# Design review: an antibody Fv against an Mrr domain protein

The target is a bacterial protein containing a type IV restriction endonuclease Mrr domain. The site consists mainly of strands, bordered by loops and helices.

Target sequence: MSQYRKGYLFEKKTHSGVNEIISKFPELKSYGIESRGSKGAADIVFGIYNKKNKRRTWLGIQCKRGYVSMPEKKREVSAAMKNYGMVMFYCTPSKEKKTILEFYPDLEGWIKDWVKSLS

Starting Fv: VH: QVQLVQSGAEVKKPGSSVKVSCKASGYTFTDYNISWVRQAPGQGLEYLGIILVGPNVTNYNEKFKGRVTITADKSTSTAYMELSSLRSEDTAVYYCARLPFPLEGFFFSMDVWGQGTMVTVSS VL: DVVMTQSPLSLPVTLGQPASISCRSSQSLLSYFSFTALYWFQQRPGQSPRRLIYEVSNRASGVPDRFSGSGSGTDFTLKISRVEAEDVGVYYCMQTDHLPPTFGQGTKLEIK

Folding the sequences together gives this model.
């Protein structure tokens, strides 16, 4: 299986995993689009909208099958809103069980806090 | 008033390229996305691609992969679509359309359309 | 790609009578994420398309209530309860549940 095909499948798995997480929040609507044909900052971009308070944002998901250092993740995540206008997350296979997706920062926790915040 | 105003009609030779502009007004350009759709004479509608203006991310219909480039200039509130290696079957009216994010929670609903740009490809 | 098939392709209708346009998808449009992204557009002669219905059954702003949408899964319908002269044009369904977005072939509505 080519590196392209492995990357494609991981992006699809990540897309589904993010949708599963978002679906836990009934006040949210979302749509995700994979960055094909462009060189964006993220591999998948989700628009999310809170129907109750009309807040919205962009989530960027970087899909990495391999190691990414914590300093690199922290730097890119902290700069993403300024540089790209989106909240950035990294998605990697879990170290404990590679069939499980791991997000940095914690995606579900971030969404939970974001849904509760007022704007 | 929300508007999308497109550039004028073009006549092109096979093998050349065309770049159509779509000037947005009446709303915050970076809060909405722009898609491009074409319509050959007497035919239906066909999706070309989309740009998510805020994060500057594109997605293209695979049928046009390698020939379509969509861009946006935030400073002028203008989106562009460029189609290269033109063929006679690319003769069509090209539309830009705005996708609401997310005043009503609807992605891809194409709530405002430009007036269309006729592109004619002939020898 | 998801194929959207409209029926009929030509629809002559007497003024004041109802009209019904069918749109069928080659794959289910049952949304896992709480909505079905099925849309209807009207294109009057010489004009750009205009959004009529979004997410199966919601009328866009400024669309008369004689227009209604319904359906689920693979089968969707646009209905006009009483056709008026201004309704002449071509009607398109579109799905965006599966990328790329795809349109039906169009239904040309004419007054006979």
């Amino acid at each position: 299986m080519s590196q392209y095909r492995k990357g494609y499948l991981f992006e699809k798995k990540t897309h589904s995993g993010v949708n599963e997480i978002i679906s836990k929040f009934p006040e949210l609507k979302s749509y995700g689009i994979e960055s094909r044909g462009s060189k964006g900052a993220a591999d998948i971009v989700f628009g999310i909208y809170n129907k109750k308070n009309k807040r919205r944002t962009w989530l960027g998901i970087q899909c990495k099958r391999g190691y990414v250092s914590m300093p690199e993740k922290k730097r890119e995540v902290s700069a993403a809103m300024k540089n790209y206008g989106m909240v950035m997350f990294y998605c990697t296979p879990s170290k404990e069980k590679k069939t499980i997706l791991e997000f940095y920062p914690d995606l579900e926790g971030w969404i939970k806090d974001w849904v509760k915040s007022l704007s | 008033q929300v508007q999308l105003v497109q550039s004028g009609a073009e006549v092109k030779k096979p093998g050349s390229s065309v770049k159509v502009s779509c000037k947005a007004s009446g709303y915050t350009f970076t809060d909405y996305n722009i898609s491009w759709v074409r319509q050959a004479p007497g035919q239906g509608l066909e999706y070309l691609g989309i740009i998510l203006v805020g994060p500057n991310v594109t997605n293209y219909n695979e049928k046009f992969k390698g020939r379509v480039t969509i861009t946006a200039d935030k400073s002028t509130s203008t989106a562009y679509m460029e189609l290269s290696s033109l063929r006679s079957e690319d003769t069509a009216v090209y539309y830009c359309a705005r996708l609401p994010f997310p005043l009503e929670g609807f992605f891809f609903s194409m709530d405002v359309w430009g007036q269309g740009t006729m592109v004619t490809v002939s020898s | 790609d998801v194929v959207m098939t409209q029926s009929p392709l030509s629809l002559p209708v007497t003024l004041g009578q109802p009209a019904s346009i069918s749109c069928r998808s080659s794959q289910s449009l049952l949304s896992y994420f709480s909505f079905t992204a099925l849309y209807w557009f009207q294109q009057r002669p010489g004009q750009s398309p205009r959004r009529l219905i979004y997410e199966v059954s919601n009328r866009a702003s400024g669309v008369p209530d004689r227009f209604s949408g319904s359906g689920s899964g693979t089968d969707f319908t646009l209905k006009i309860s009483r056709v008026e002269a201004e309704d002449v044009g071509v009607y398109y369904c579109m799905q965006t549940d599966h990328l790329p977005p795809t349109f039906g072939q169009g239904t040309k509505l004419e007054i006979k």

All structures and binding effects described here are computed, and none has been measured. Binder residues carry HC or LC, for heavy or light chain, and unprefixed residues belong to the target. Numbering runs sequentially along each chain rather than following an antibody scheme.

## The strand face around Trp58 and Lys29

The first step pairs HC asparagine 33 to arginine with HC threonine 58 to isoleucine, and it is predicted to weaken the interaction. HC Asn33 in CDR-H1 rests against Trp58, while HC Thr58 in CDR-H2 hydrogen-bonds to the loop at Gly37 and Ser38. The variant cannot be placed reliably, so crowding by arginine and loss of the threonine hydroxyl are only possible causes.

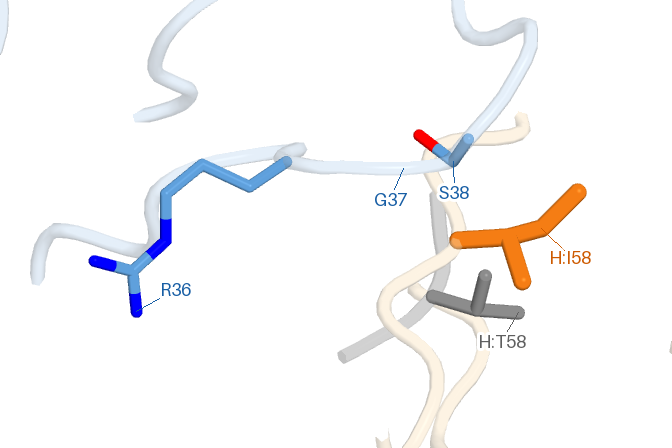
HC threonine 58 to isoleucine near Arg36, Gly37 and Ser38, with the old side chain gray, the new one orange and target residues blue. Throughout, dashed lines are the polar contacts of just the one model drawn; some don't hold up in repeat predictions, and the text doesn't count them.

The next change is LC glutamate 55 to phenylalanine, and the predicted verdict is destabilizing for binding. This CDR-L2 glutamate forms a salt bridge with Lys29. An uncharged ring cannot replace that pairing, which probably explains the loss, although the variant's binding geometry is uncertain.

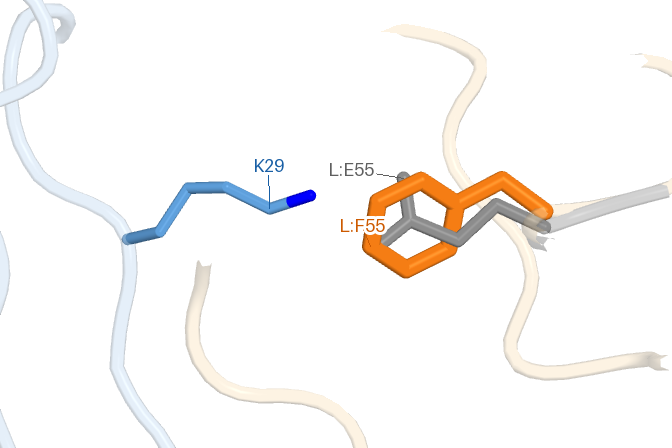
LC glutamate 55 to phenylalanine beside Lys29, with the variant laid onto the earlier design's pose.

If the binder is edited by HC proline 55 to methionine, it is expected to bind less strongly. The CDR-H2 proline lies against Trp58 and Met86. No dependable complex emerges with methionine, whose flexible chain may sacrifice a loop shape that proline holds.

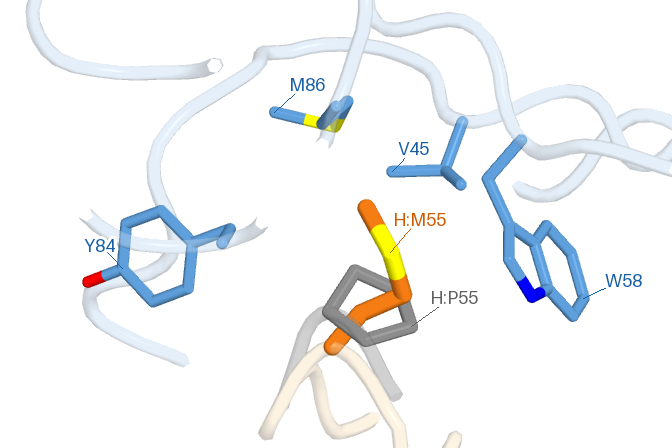
HC proline 55 to methionine near Val45, Trp58, Tyr84 and Met86.

The thing to know about HC isoleucine 50 to tryptophan with HC leucine 52 to phenylalanine is that the pair weakens the modelled interaction. In CDR-H2, HC Ile50 grazes Ile33, and HC Leu52 nestles among Ile33, Val45 and Trp58. The larger rings may overfill this hydrophobic patch, but their placement is unresolved. The start remains the running best.

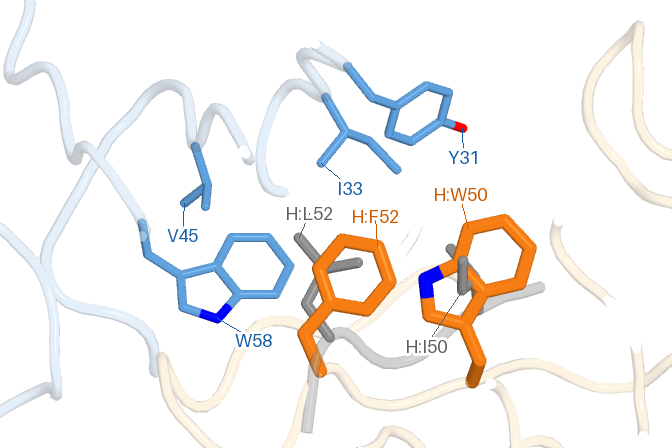
HC isoleucine 50 to tryptophan and HC leucine 52 to phenylalanine near Tyr31, Ile33, Val45 and Trp58.

## CDR-H3 and the strands bearing Tyr31 and Tyr49

For HC leucine 103 to glutamate, the predicted verdict is strongly stabilizing for binding. Leucine only brushes Tyr49 and Arg56, whereas glutamate settles against Tyr49. HC Phe106 also gains contact with Ser30 and Tyr31, and HC Ile50 with Ile33. An acid plausibly suits the neighborhood of Lys54 and Arg56, though it forms no salt bridge in the model. This variant becomes the running best.

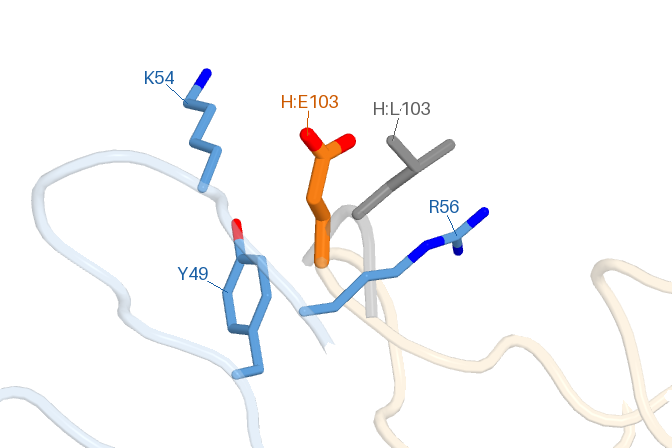
HC leucine 103 to glutamate near Tyr49, Lys54 and Arg56.

If the running best takes HC phenylalanine 106 to tyrosine and LC glutamate 55 to tyrosine, it is expected to bind less strongly. HC Phe106 covers Lys29, Ser30 and Tyr31, but its replacement only skims Ser30 and Tyr31. LC Tyr55 trades the Lys29 salt bridge for a glancing contact. The earlier phenylalanine swap there suggests that the lost charge contributes.

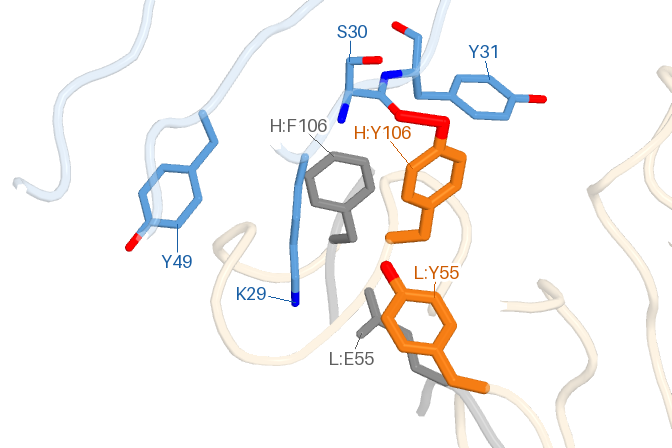
HC phenylalanine 106 to tyrosine and LC glutamate 55 to tyrosine near Lys29, Ser30, Tyr31 and Tyr49.

Combining HC asparagine 56 to glutamine with HC phenylalanine 101 to threonine weakens the predicted interaction. HC Phe101 spans Gly47, Arg56 and Trp58, while threonine scarcely reaches Arg56. The CDR-H2 glutamine gives up a marginal contact with Ser38, and the LC Thr96 backbone loses its hydrogen bond to Tyr31. The missing ring is the likelier cause, but neither swap is isolated.

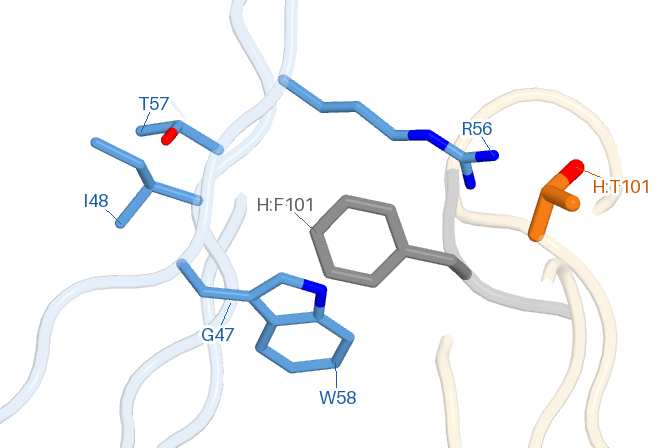
HC phenylalanine 101 to threonine near Gly47, Arg56 and Trp58.

The next step is HC phenylalanine 106 to leucine with LC phenylalanine 35 to threonine, and the computed verdict is roughly neutral for binding. The HC ring lies along Lys29, Ser30 and Tyr31, and the LC ring meets Lys29. Neither replacement keeps a lasting contact. HC Phe101 newly reaches Tyr49, which may compensate, but the contacts do not fully explain the tie. The running best is unchanged.

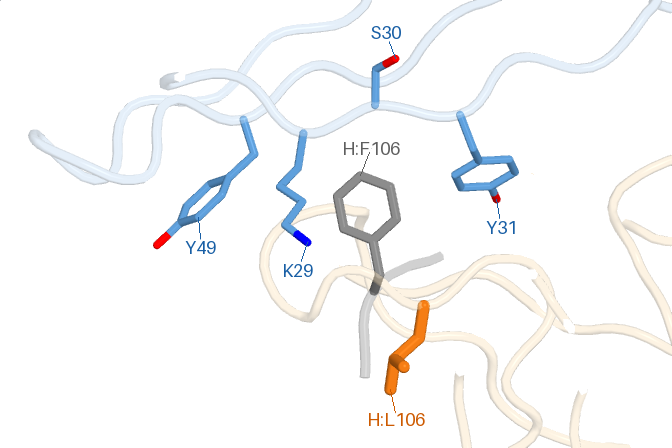
HC phenylalanine 106 to leucine near Lys29, Ser30, Tyr31 and Tyr49.

## The light chain and CDR-H2 around Ile33

With LC phenylalanine 33 to leucine and LC threonine 96 to alanine, the binder is expected to bind more strongly. In CDR-L1, the phenylalanine contacts Asn19, Ile22 and Ser30, whereas leucine leans on Tyr31. LC Ala96 in CDR-L3 keeps the hydrogen bond to Tyr31, which needs only its backbone, and HC Phe106 gains Tyr49. Smaller side chains may let the loops seat better. Both swaps carry forward.

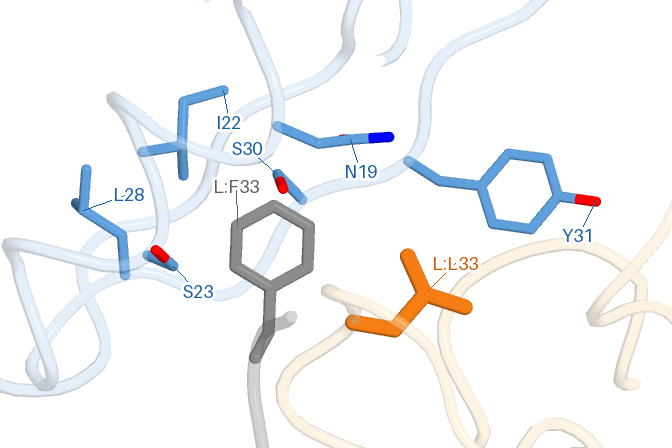
LC phenylalanine 33 to leucine near Asn19, Ile22, Ser30 and Tyr31.

The thing to know about LC leucine 99 to histidine is that it weakens the predicted interaction. This CDR-L3 leucine sits against Tyr31 and Ile33, and histidine holds neither, although LC Tyr32 picks up Ser16. A polar ring appears to be a poor substitute on this hydrophobic surface.

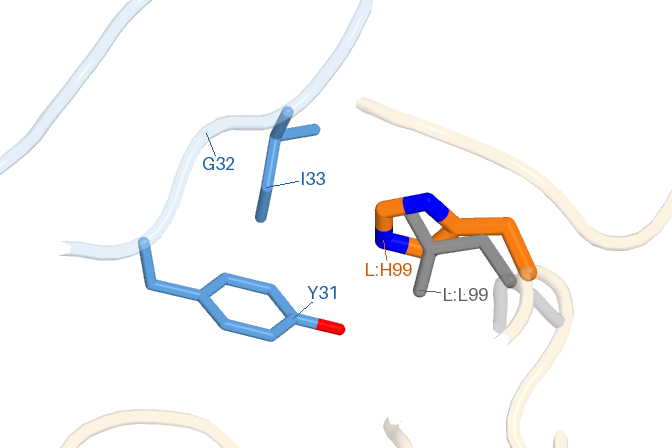
LC leucine 99 to histidine near Tyr31, Gly32 and Ile33.

For HC leucine 52 to lysine, the predicted verdict is strongly destabilizing for binding. Leucine fits the patch formed by Ile33, Val45 and Trp58. Lysine would presumably bury a charge there without a partner, though no trustworthy structure is available to show it.

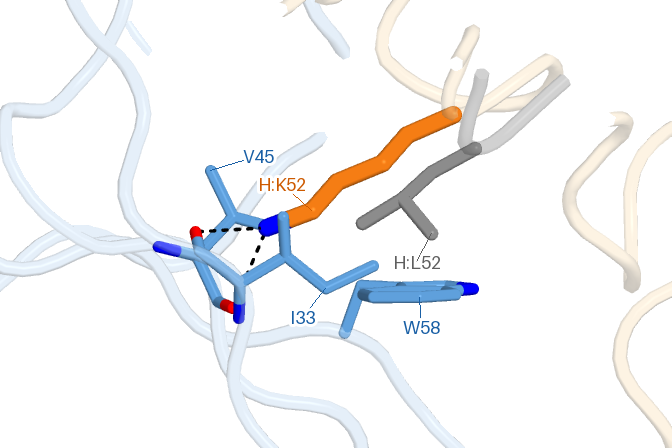
HC leucine 52 to lysine near Ile33, Val45 and Trp58.

If the running best takes HC proline 55 to methionine and HC threonine 58 to tryptophan, it is expected to bind much less strongly. Methionine retains Trp58 and Met86 and adds Tyr84. Tryptophan preserves hydrogen bonding to the Arg36 backbone and adds Ser38. Elsewhere, HC Asp31 loses its salt bridge to Arg56. The local contacts do not explain so large a drop, but an altered CDR-H2 shape would fit both steps that remove this proline.

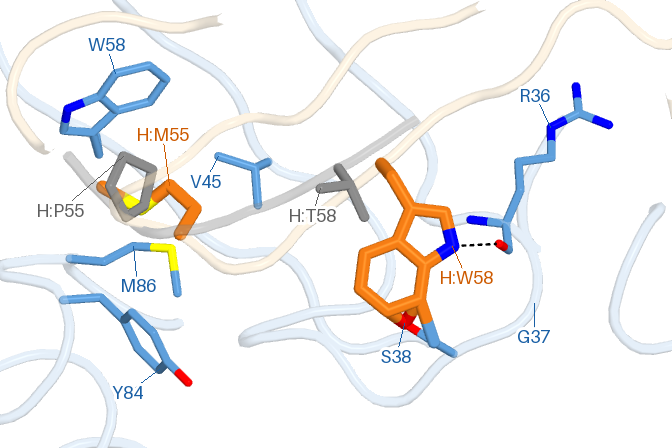
HC proline 55 to methionine and HC threonine 58 to tryptophan near Arg36, Ser38, Trp58, Tyr84 and Met86.

## From Arg56 across to the His15 helix

Pairing HC proline 102 to glycine with LC serine 31 to lysine strengthens the predicted interaction. Glycine exchanges proline's contact with Tyr49 for faint ones with Lys29 and Tyr49, while neighboring HC Phe101 gains Ile48 and a backbone hydrogen bond to Arg56. LC Lys31 reaches His15, where serine had no lasting contact, and LC Tyr32 hydrogen-bonds to the same histidine. HC Pro55 lets go of Met86. A more flexible CDR-H3, longer reach from CDR-L1, or both may be responsible. The pair joins the running best.

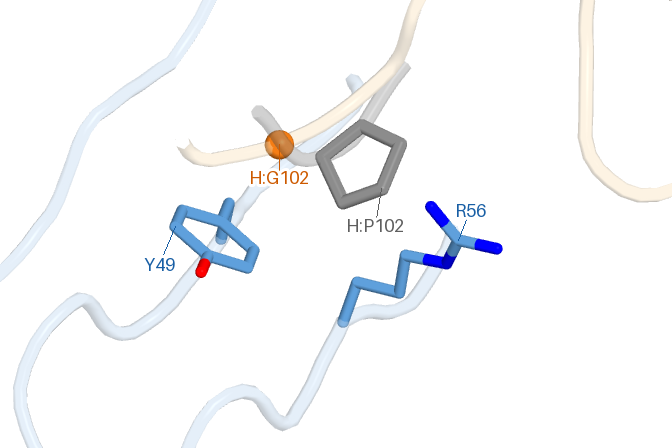
HC proline 102 to glycine near Tyr49 and Arg56.

The next change is LC alanine 96 to lysine with LC leucine 99 to phenylalanine, and the computed verdict is strongly destabilizing for binding. Lysine keeps the backbone bond to Tyr31 and also lies against it, but phenylalanine leaves Ile33 and only grazes Tyr31. HC Phe107 loses Ile33 too, and LC Lys31 and LC Tyr32 release His15, while HC residues 58 to 60 gain contact with Arg36. Extra bulk in CDR-L3 may tilt the Fv away from the helix.

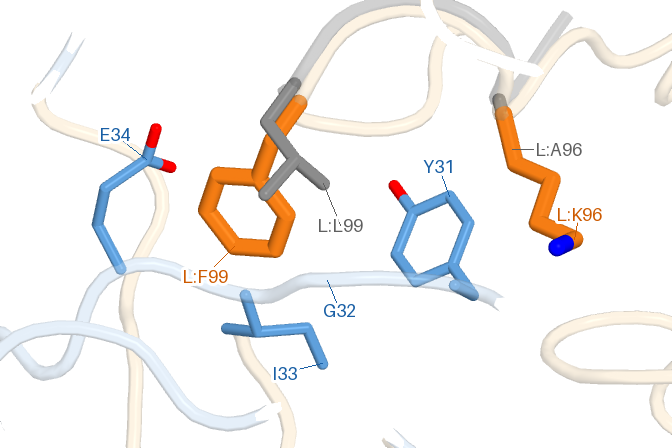
LC alanine 96 to lysine and LC leucine 99 to phenylalanine near Tyr31, Gly32, Ile33 and Glu34.

With HC phenylalanine 101 to methionine and HC phenylalanine 106 to leucine, the binder is expected to bind less strongly. Methionine keeps the same partners as the ring it replaces. Leucine retains Lys29, Ser30 and Tyr31 but loses Tyr49, and the bond from LC Tyr32 to His15 disappears. Flat rings may cover these strands better. Since HC Leu106 was tolerated in an earlier pair, suspicion leans toward the methionine, though the background differs.

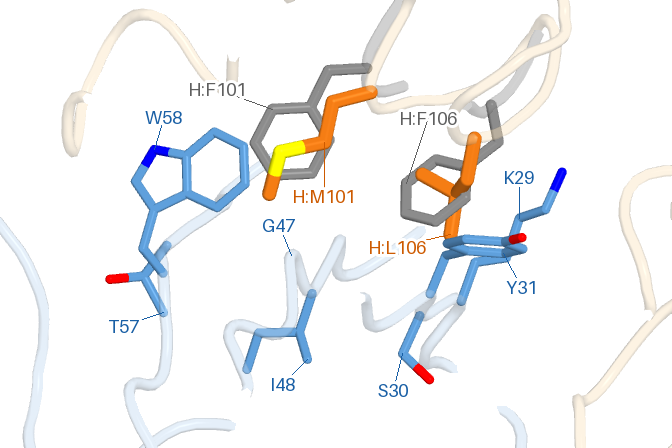
HC phenylalanine 101 to methionine and HC phenylalanine 106 to leucine near Lys29, Tyr31, Gly47 and Trp58.

The thing to know about HC leucine 99 to serine is that it weakens the modelled interaction. Neither side chain steadily touches the target. HC Asn33 loses Trp58, while HC Pro55 regains Met86 and HC Phe106 reaches Gly47. The effect is probably indirect, with leucine supporting CDR-H3 and its neighbors from within.

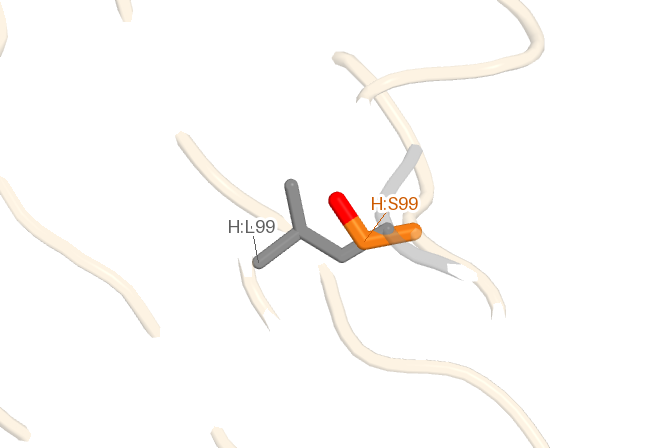
HC leucine 99 to serine, with no target residue close enough to be drawn.

## The whole interface

The best design overall carries HC leucine 103 to glutamate, HC proline 102 to glycine, LC serine 31 to lysine, LC phenylalanine 33 to leucine and LC threonine 96 to alanine. It is predicted to bind far better than the start, and its interface is modelled with confidence.

Final Fv: VH: QVQLVQSGAEVKKPGSSVKVSCKASGYTFTDYNISWVRQAPGQGLEYLGIILVGPNVTNYNEKFKGRVTITADKSTSTAYMELSSLRSEDTAVYYCARLPFGEEGFFFSMDVWGQGTMVTVSS VL: DVVMTQSPLSLPVTLGQPASISCRSSQSLLKYLSFTALYWFQQRPGQSPRRLIYEVSNRASGVPDRFSGSGSGTDFTLKISRVEAEDVGVYYCMQADHLPPTFGQGTKLEIK

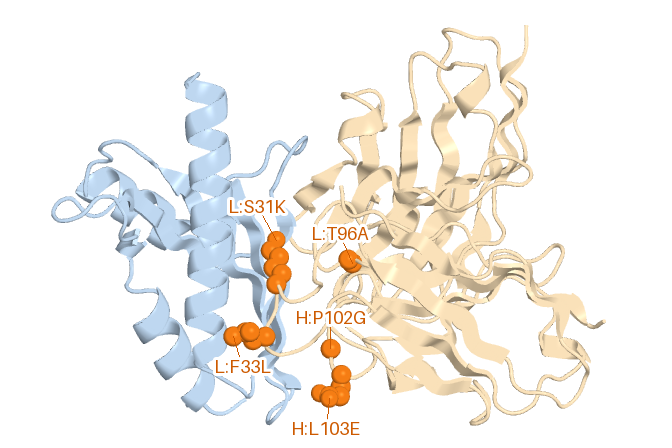
The whole final complex, with the target pale blue, the binder pale orange and side chains that differ from the start as orange spheres.

The predictions favor a hydrophobic center of closely matched size: HC Leu52 against Ile33, Val45 and Trp58, LC Leu99 against Ile33, and an aromatic ring at HC 101 over Gly47, Arg56 and Trp58. HC Phe107 and HC Phe108 cover Tyr31 and Ile33 but are untested, and the evidence for a ring at HC 106 is mixed.

At the edges, they favor acids at LC 55, paired with Lys29, and at HC 103, beside Tyr49. HC Pro55 and HC Leu99 appear worth keeping for loop shape. HC Gly102 with LC Lys31, and LC Leu33 with LC Ala96, are supported only as pairs.

They disfavor charged or polar replacements on the Ile33 patch, aromatic rings in place of LC Glu55, and added bulk in CDR-H2 or CDR-L3, even where a larger side chain touches more of the target.